The target is a bacterial polar amino acid ABC transporter protein. Its binding site spans a strand, several loops and parts of nearby helices.

Target sequence: MCTLLILLFSSSTSYANAKKTISIAVNLGAPWAYYDQKKGITGIDVKIIDRVFTELGYQTEFHLLAYNRLMGQFNHGKYDMASPAAFTFKSGTLTDTYLPFEDVAISLTKQSLKINKIDDLIGKRVIAYQHAKSVLGNEFTHIVEQTSYEEMGLREVQIKLLVNNRVDVVIGERRVLQFLMNKLFPNEHITIHQIFPVVNYGSVIRESELAKKFNQELRKLKKSGEYDEILKSWKD

Starting design, an 80-residue minibinder: MTVEETKAFFKKQFGVTLSDLDAKYIVSMYKDNFADEEPDTDDEILLFKKDIAAPAVKANGGKATDEAWDELEEMVRKNR

In silico complex, binder last:
Amino acid sequence: MCTLLILLFSSSTSYANAKKTISIAVNLGAPWAYYDQKKGITGIDVKIIDRVFTELGYQTEFHLLAYNRLMGQFNHGKYDMASPAAFTFKSGTLTDTYLPFEDVAISLTKQSLKINKIDDLIGKRVIAYQHAKSVLGNEFTHIVEQTSYEEMGLREVQIKLLVNNRVDVVIGERRVLQFLMNKLFPNEHITIHQIFPVVNYGSVIRESELAKKFNQELRKLKKSGEYDEILKSWKD
Amino acid sequence: MTVEETKAFFKKQFGVTLSDLDAKYIVSMYKDNFADEEPDTDDEILLFKKDIAAPAVKANGGKATDEAWDELEEMVRKNR
């Protein structure tokens, strides 16, 4: 009887050496955050966050969410962290920025389109992600009213429409669109038209002292060059 | 849904035997996005079908009919 009790407590290595766990909601979207059959949950945002919290002595627990779900659940008290912080939140602390989101226009290179500014979209068949008008602002909204314009949620369909000449231009985040092009149509070439500013995002962390520690480690990651290596490992 | 229920569903609807890792991931994604929340949006359904279920079906050698995808969507909407 005493030996059996000792055996149960001798298994304490599974309990006593466990790191602190931090729960992180991340917005599903390759290459920023997604599931890989070999690596599990991975991506640029995931790797940066995991690298920082590993240095801080945490075990990370990632949750891949649609953005509306991420916003709602964080604001209802779930998760220690949510990324990206592109929503209104009632409590929590913004981190320093580390997510250089770059909305672009893409076209097939063989179509030889000249798109140097938003006005050059006039007369084109344009498709974008849902809510792009509210994200990209009034100038974009005014101009796309003079286009054949649609918004949809399924990014793969947007890419297929482009390749099949059903649209001229896709609007979306540069790395997301390039990742999908490489995955679905590796032999097709796109031209990236940089007609929107880069928008830098951070994350929201519920506990303010933890946000300060995150920022300190993030700065170290940037100084060491490892942050840049992570960004560049998901080739443009 | 449990891991075993998920494996049975995918075997029935897609003809695939999920690995334990894929089944656990699908259960986790289902729980996080559907099990305890208000009605989903089209984006949440597309997330589950395209970014979660379809890669798991393909990785395990499966193909699916439109009917199998409709059954998955119905299961997701029904099990809130």

All structures and binding outcomes here are computed, and none has been measured. Binder helix 2 lies against target Y35, Q37 and the H63–L65 strand, the following loop meets target R69, and helix 3 reaches target L28, A66 and L154. Mutations are always in the binder, and each mutant is built on and compared with the reference, the best design so far.

Mutant Y25L has a predicted loss of affinity. In the reference, this helix 2 tyrosine rests against target Y35, I41 and L64, whereas the mutant cannot be placed reliably. Leucine may cover this patch less well in the starting background.

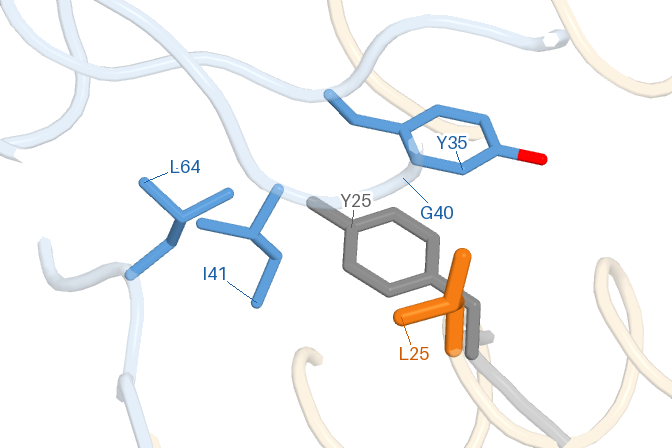
Y25L near target Y35, I41 and L64, with the old side chain gray, the new one orange and target residues blue. The close-ups each come from a single predicted structure, whose polar contacts are dashed; some don't hold up in repeat predictions, and the text doesn't count them.

In D32E+L47W, the modelled bond with the target is weaker than in the reference. Binder D32, in helix 2, hydrogen-bonds to target H63 and through its backbone to Q73, while binder L47, in helix 3, touches target L28 and A66. Both replacements are larger, but the pose is uncertain and neither can be blamed alone.

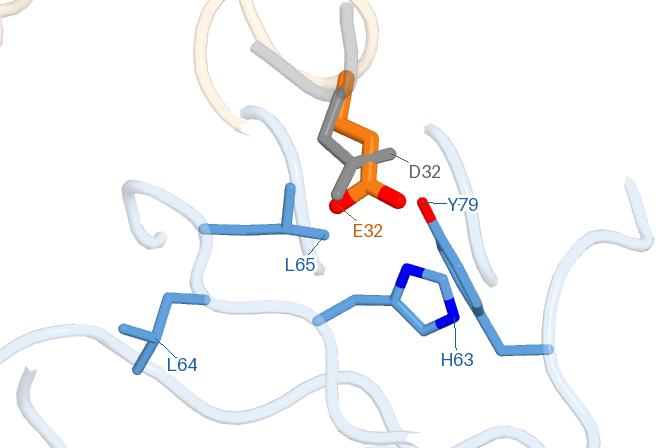
D32E beside target H63, L64, L65 and Y79.

D22T is a predicted loss for binding. The helix 2 aspartate hydrogen-bonds to target Y35 and leans on Q37. The mutant has no dependable pose, perhaps because branched, neutral threonine cannot reproduce that arrangement.

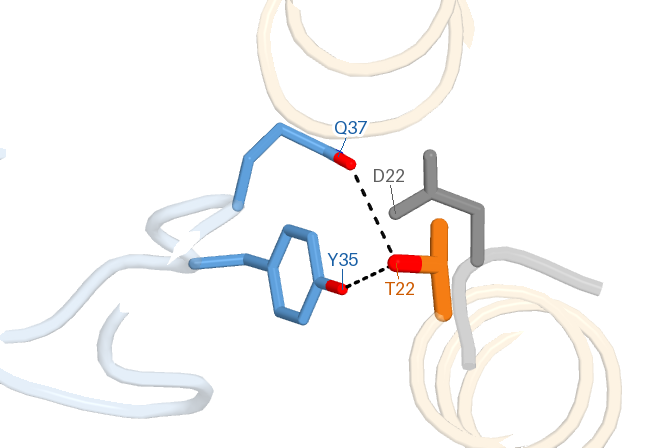
D22T with target Y35 and Q37.

Predicted affinity for D32T goes down, and its placement is uncertain. This single mutation suggests that the aspartate's carboxylate is a better partner for target H63 than a threonine hydroxyl.

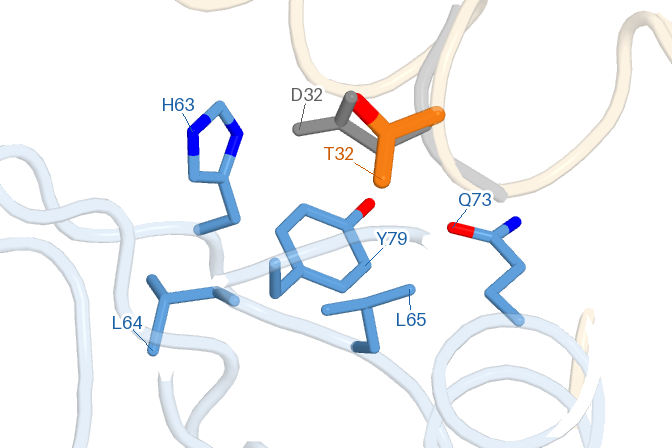
D32T near target H63, L65 and Q73.

In D22L, computed recognition of the target is poorer than in the reference. No clear binding mode emerges. Leucine resembles aspartate in shape, but its side chain cannot hydrogen-bond to target Y35, which may account for the loss.

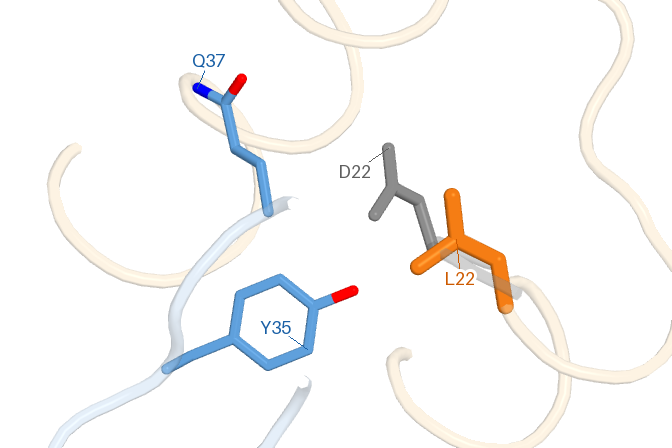
D22L beside target Y35 and Q37.

For D32P+A56S, the predicted outcome is a large loss of affinity, with no reliable pose. Binder A56, in helix 3, only grazes target Q37. Proline removes the side chain that bonds to target H63 and could distort helix 2, although its effect is not isolated here.

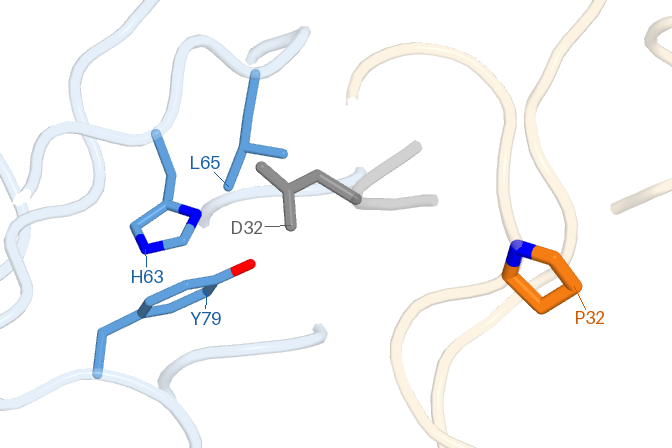
D32P laid onto the earlier design's pose, near target H63, L65 and Y79.

N33E is expected to bind more weakly than the reference. The helix 2 asparagine hydrogen-bonds to the backbone of target L64, touches L65 and bonds to R69 through its own backbone. The mutant's placement is unresolved, and a longer side chain without an amide donor plausibly suits the strand less well.

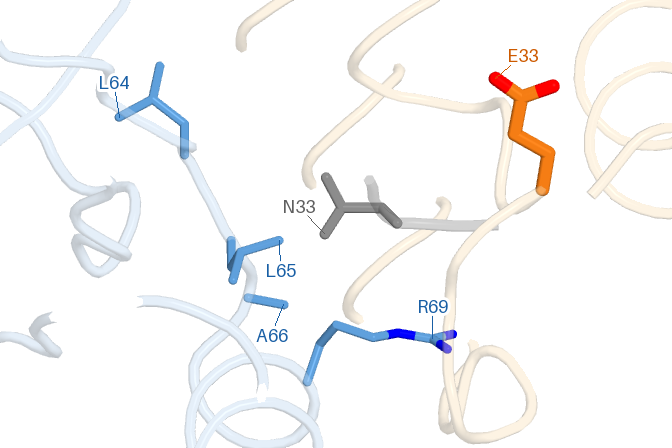
N33E overlaid on the earlier design's pose, with target L64, L65, A66 and R69.

M29Q is about binding-neutral in the model and is not kept. This helix 2 position trades packing against target L64 for a hydrogen bond to its backbone. Elsewhere, binder N33 loses its bond to that backbone and binder D36 gains a salt bridge to target K78, among other shifts that may cancel out.

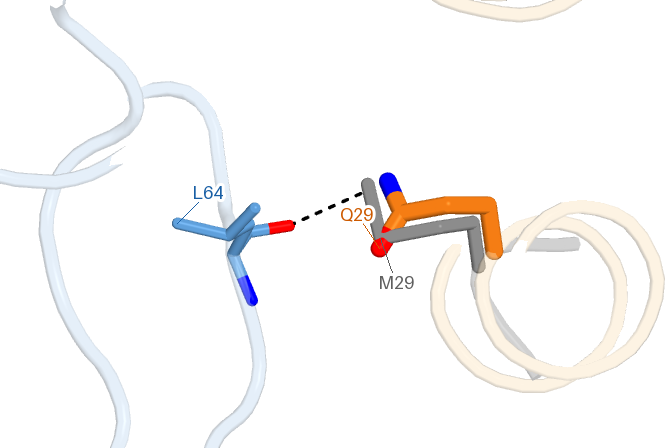
M29Q next to target L64.

Predicted affinity for E44N stays about the same, so the reference stands. The helix 3 glutamate forms a salt bridge with target R69, whereas asparagine merely brushes target A66. Binder D36 picks up a bridge to the same arginine, which may compensate.

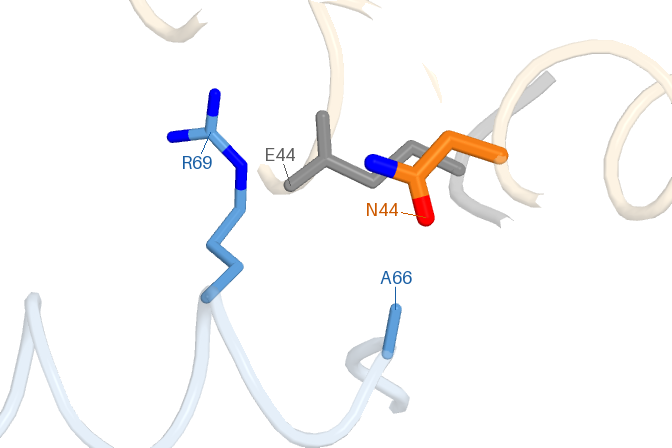
E44N with target A66 and R69.

In D22E, modelled recognition is poorer than in the reference, and the pose is uncertain. The charge is conserved, so the extra methylene may upset the fit against target Y35 and Q37.

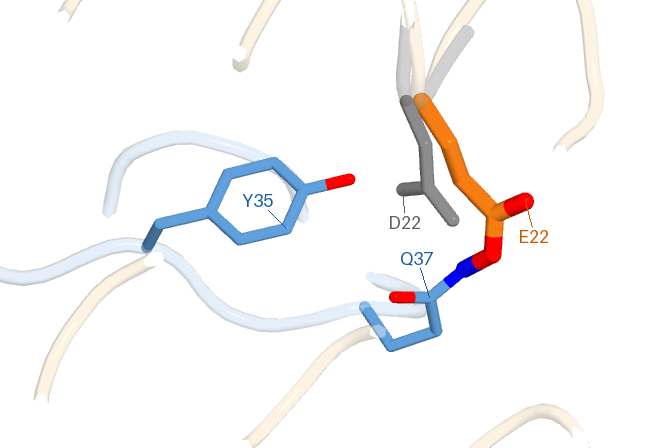
D22E near target Y35 and Q37.

Mutant K50R+D51L has essentially no predicted change in affinity and is not kept. In helix 3, leucine lies against target L28 as aspartate did, while arginine gives up the lysine's contact with target L154. Binder L47 also leaves target A66, so any benefit from the added hydrophobicity may be offset.

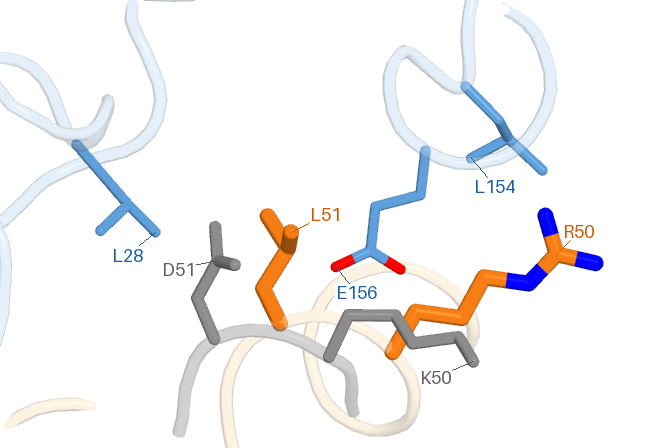
K50R+D51L with target L28, L154 and E156.

In D40I, the computed bond with the target is stronger, and this mutant becomes the reference. The loop residue hardly touches target R69 before or after. Around it, binder D36 replaces E37 as a salt-bridge partner of that arginine, and the backbone of binder P39 gains a hydrogen bond to it. The benefit therefore seems indirect, perhaps through a repositioned loop.

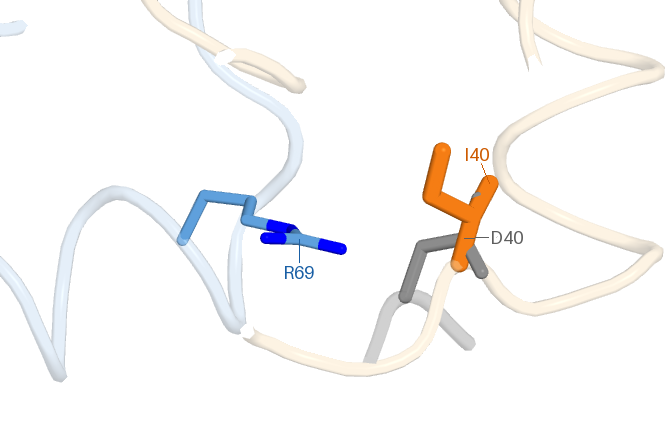
D40I beside target R69.

K50H+D51F is predicted to be roughly binding-neutral and is not carried forward. In the current reference, binder K50 and D51 sit near like charges, target K160 and E156 respectively. Histidine instead touches target L154 and hydrogen-bonds to E156, while phenylalanine keeps the contact with target L28. These favorable-looking contacts do not explain the flat result.

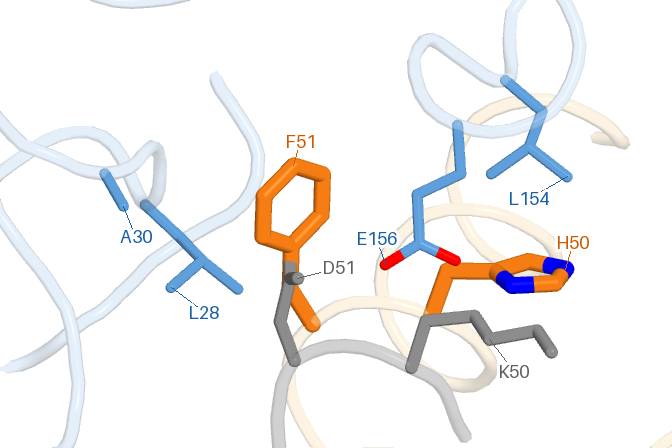
K50H+D51F near target L28, L154 and E156.

Predicted affinity for D32Y drops sharply. The mutant has no trustworthy pose, and a bulky ring probably fits poorly where aspartate bonds to target H63.

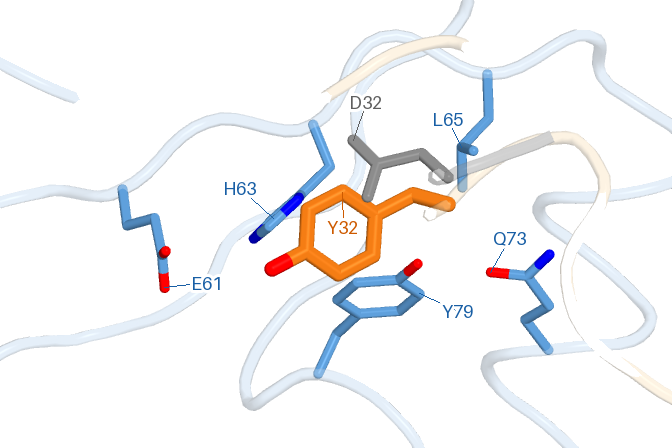
D32Y among target H63, L65, Q73 and Y79.

In P55A, modelled recognition is about equal to that of the reference, which stays unchanged. Either residue at this helix 3 position hydrogen-bonds to target Q37 through its backbone, which may be why the swap matters little.

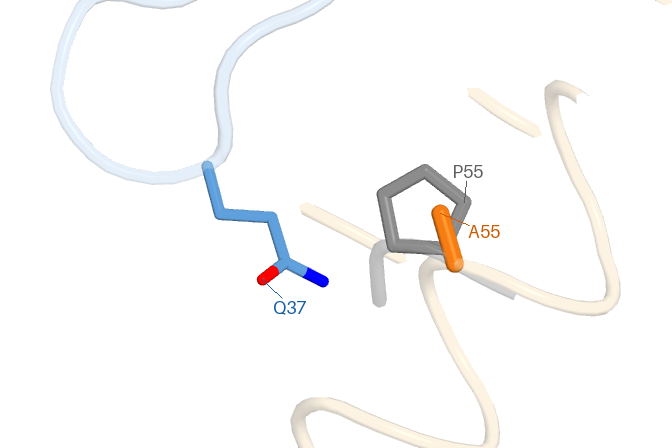
P55A next to target Q37.

For D22Q+M29F, the predicted outcome is a large gain of affinity, and both mutations join D40I in the reference. Binder position 22 switches its hydrogen bond from target Y35 to Q37. Phenylalanine retains the methionine's contact with target L64 and also reaches target L28. A ring spanning two leucines is a plausible source of the gain, but neither mutation is tested alone.

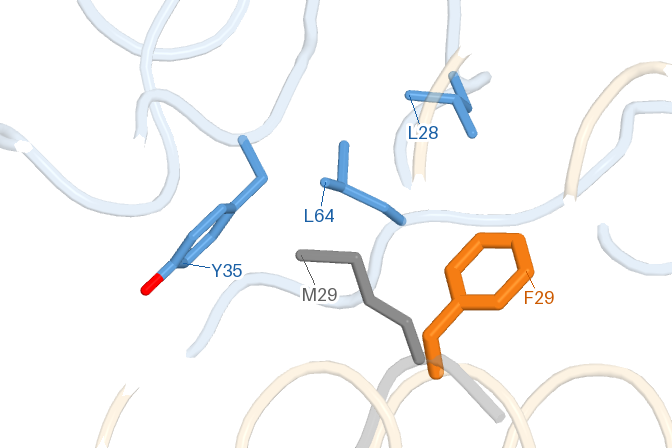
M29F with target L28, Y35 and L64.

Y25N is expected to bind more strongly than the reference and replaces it. Asparagine keeps the contact with target Y35 but gives up I41 and L64. Meanwhile, binder F29 gains target Y35, and binder L21 settles against target K38 and G40. A smaller residue may let these neighbors close in. The contrast with Y25L could reflect either the side chain or the changed background.

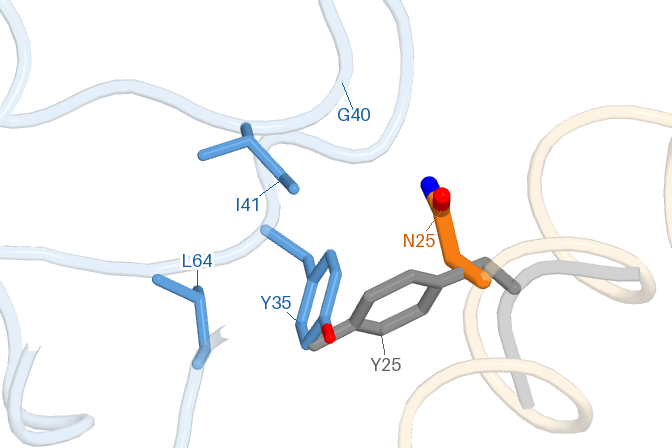
Y25N near target Y35, G40, I41 and L64.

L46E is about binding-neutral in the prediction and is not kept. Both side chains at this helix 3 position rest on target L154, suggesting that glutamate's aliphatic stem is enough for the contact.

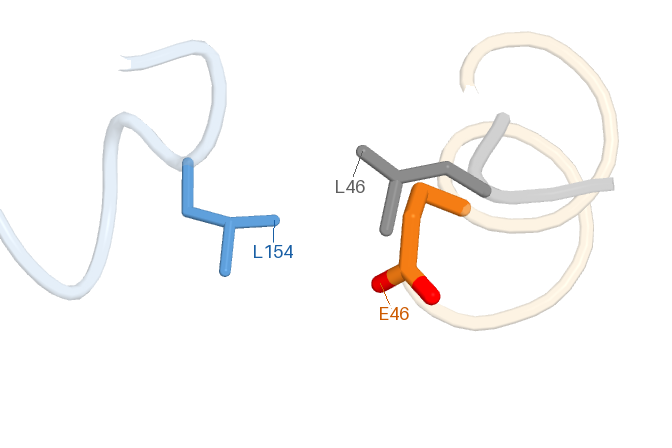
L46E beside target L154.

The best design overall is D22Q+Y25N+M29F+D40I, which is predicted to bind far better than the start and has a confidently modelled interface.

Final sequence: MTVEETKAFFKKQFGVTLSDLQAKNIVSFYKDNFADEEPITDDEILLFKKDIAAPAVKANGGKATDEAWDELEEMVRKNR

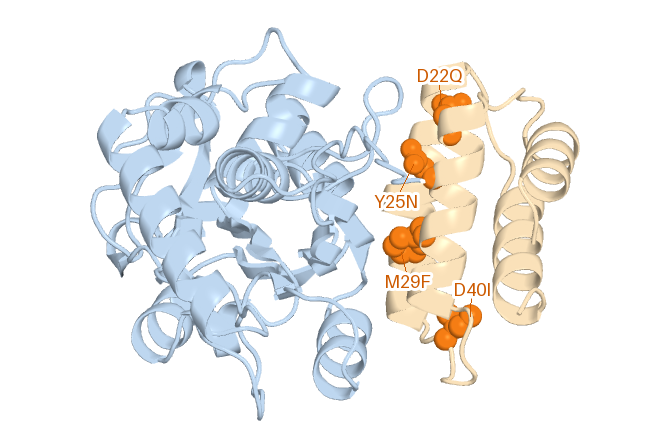
The whole final complex, with the target pale blue, the binder pale orange and side chains that differ from the start as orange spheres.

The predictions favor a binder whose helix 2 meets the target's H63–A66 stretch with short polar side chains, aspartate at 32 and asparagine at 33. They also favor phenylalanine at 29, against target L28, Y35 and L64, together with glutamine at 22 bonding to target Q37. In that setting, asparagine is preferred to tyrosine at 25. Target R69 is held by acidic binder residues D36 and E44 and by the loop backbone, with isoleucine preferred to aspartate at binder position 40. Helix 3 covers target L28, A66 and L154 and tolerates the changes tried at 44, 46, 50, 51 and 55 without benefiting from them. The predictions argue against replacing binder D32, especially with tyrosine and probably proline, and, in the starting background, against glutamate at 33, leucine at 25, and threonine, leucine or glutamate at 22.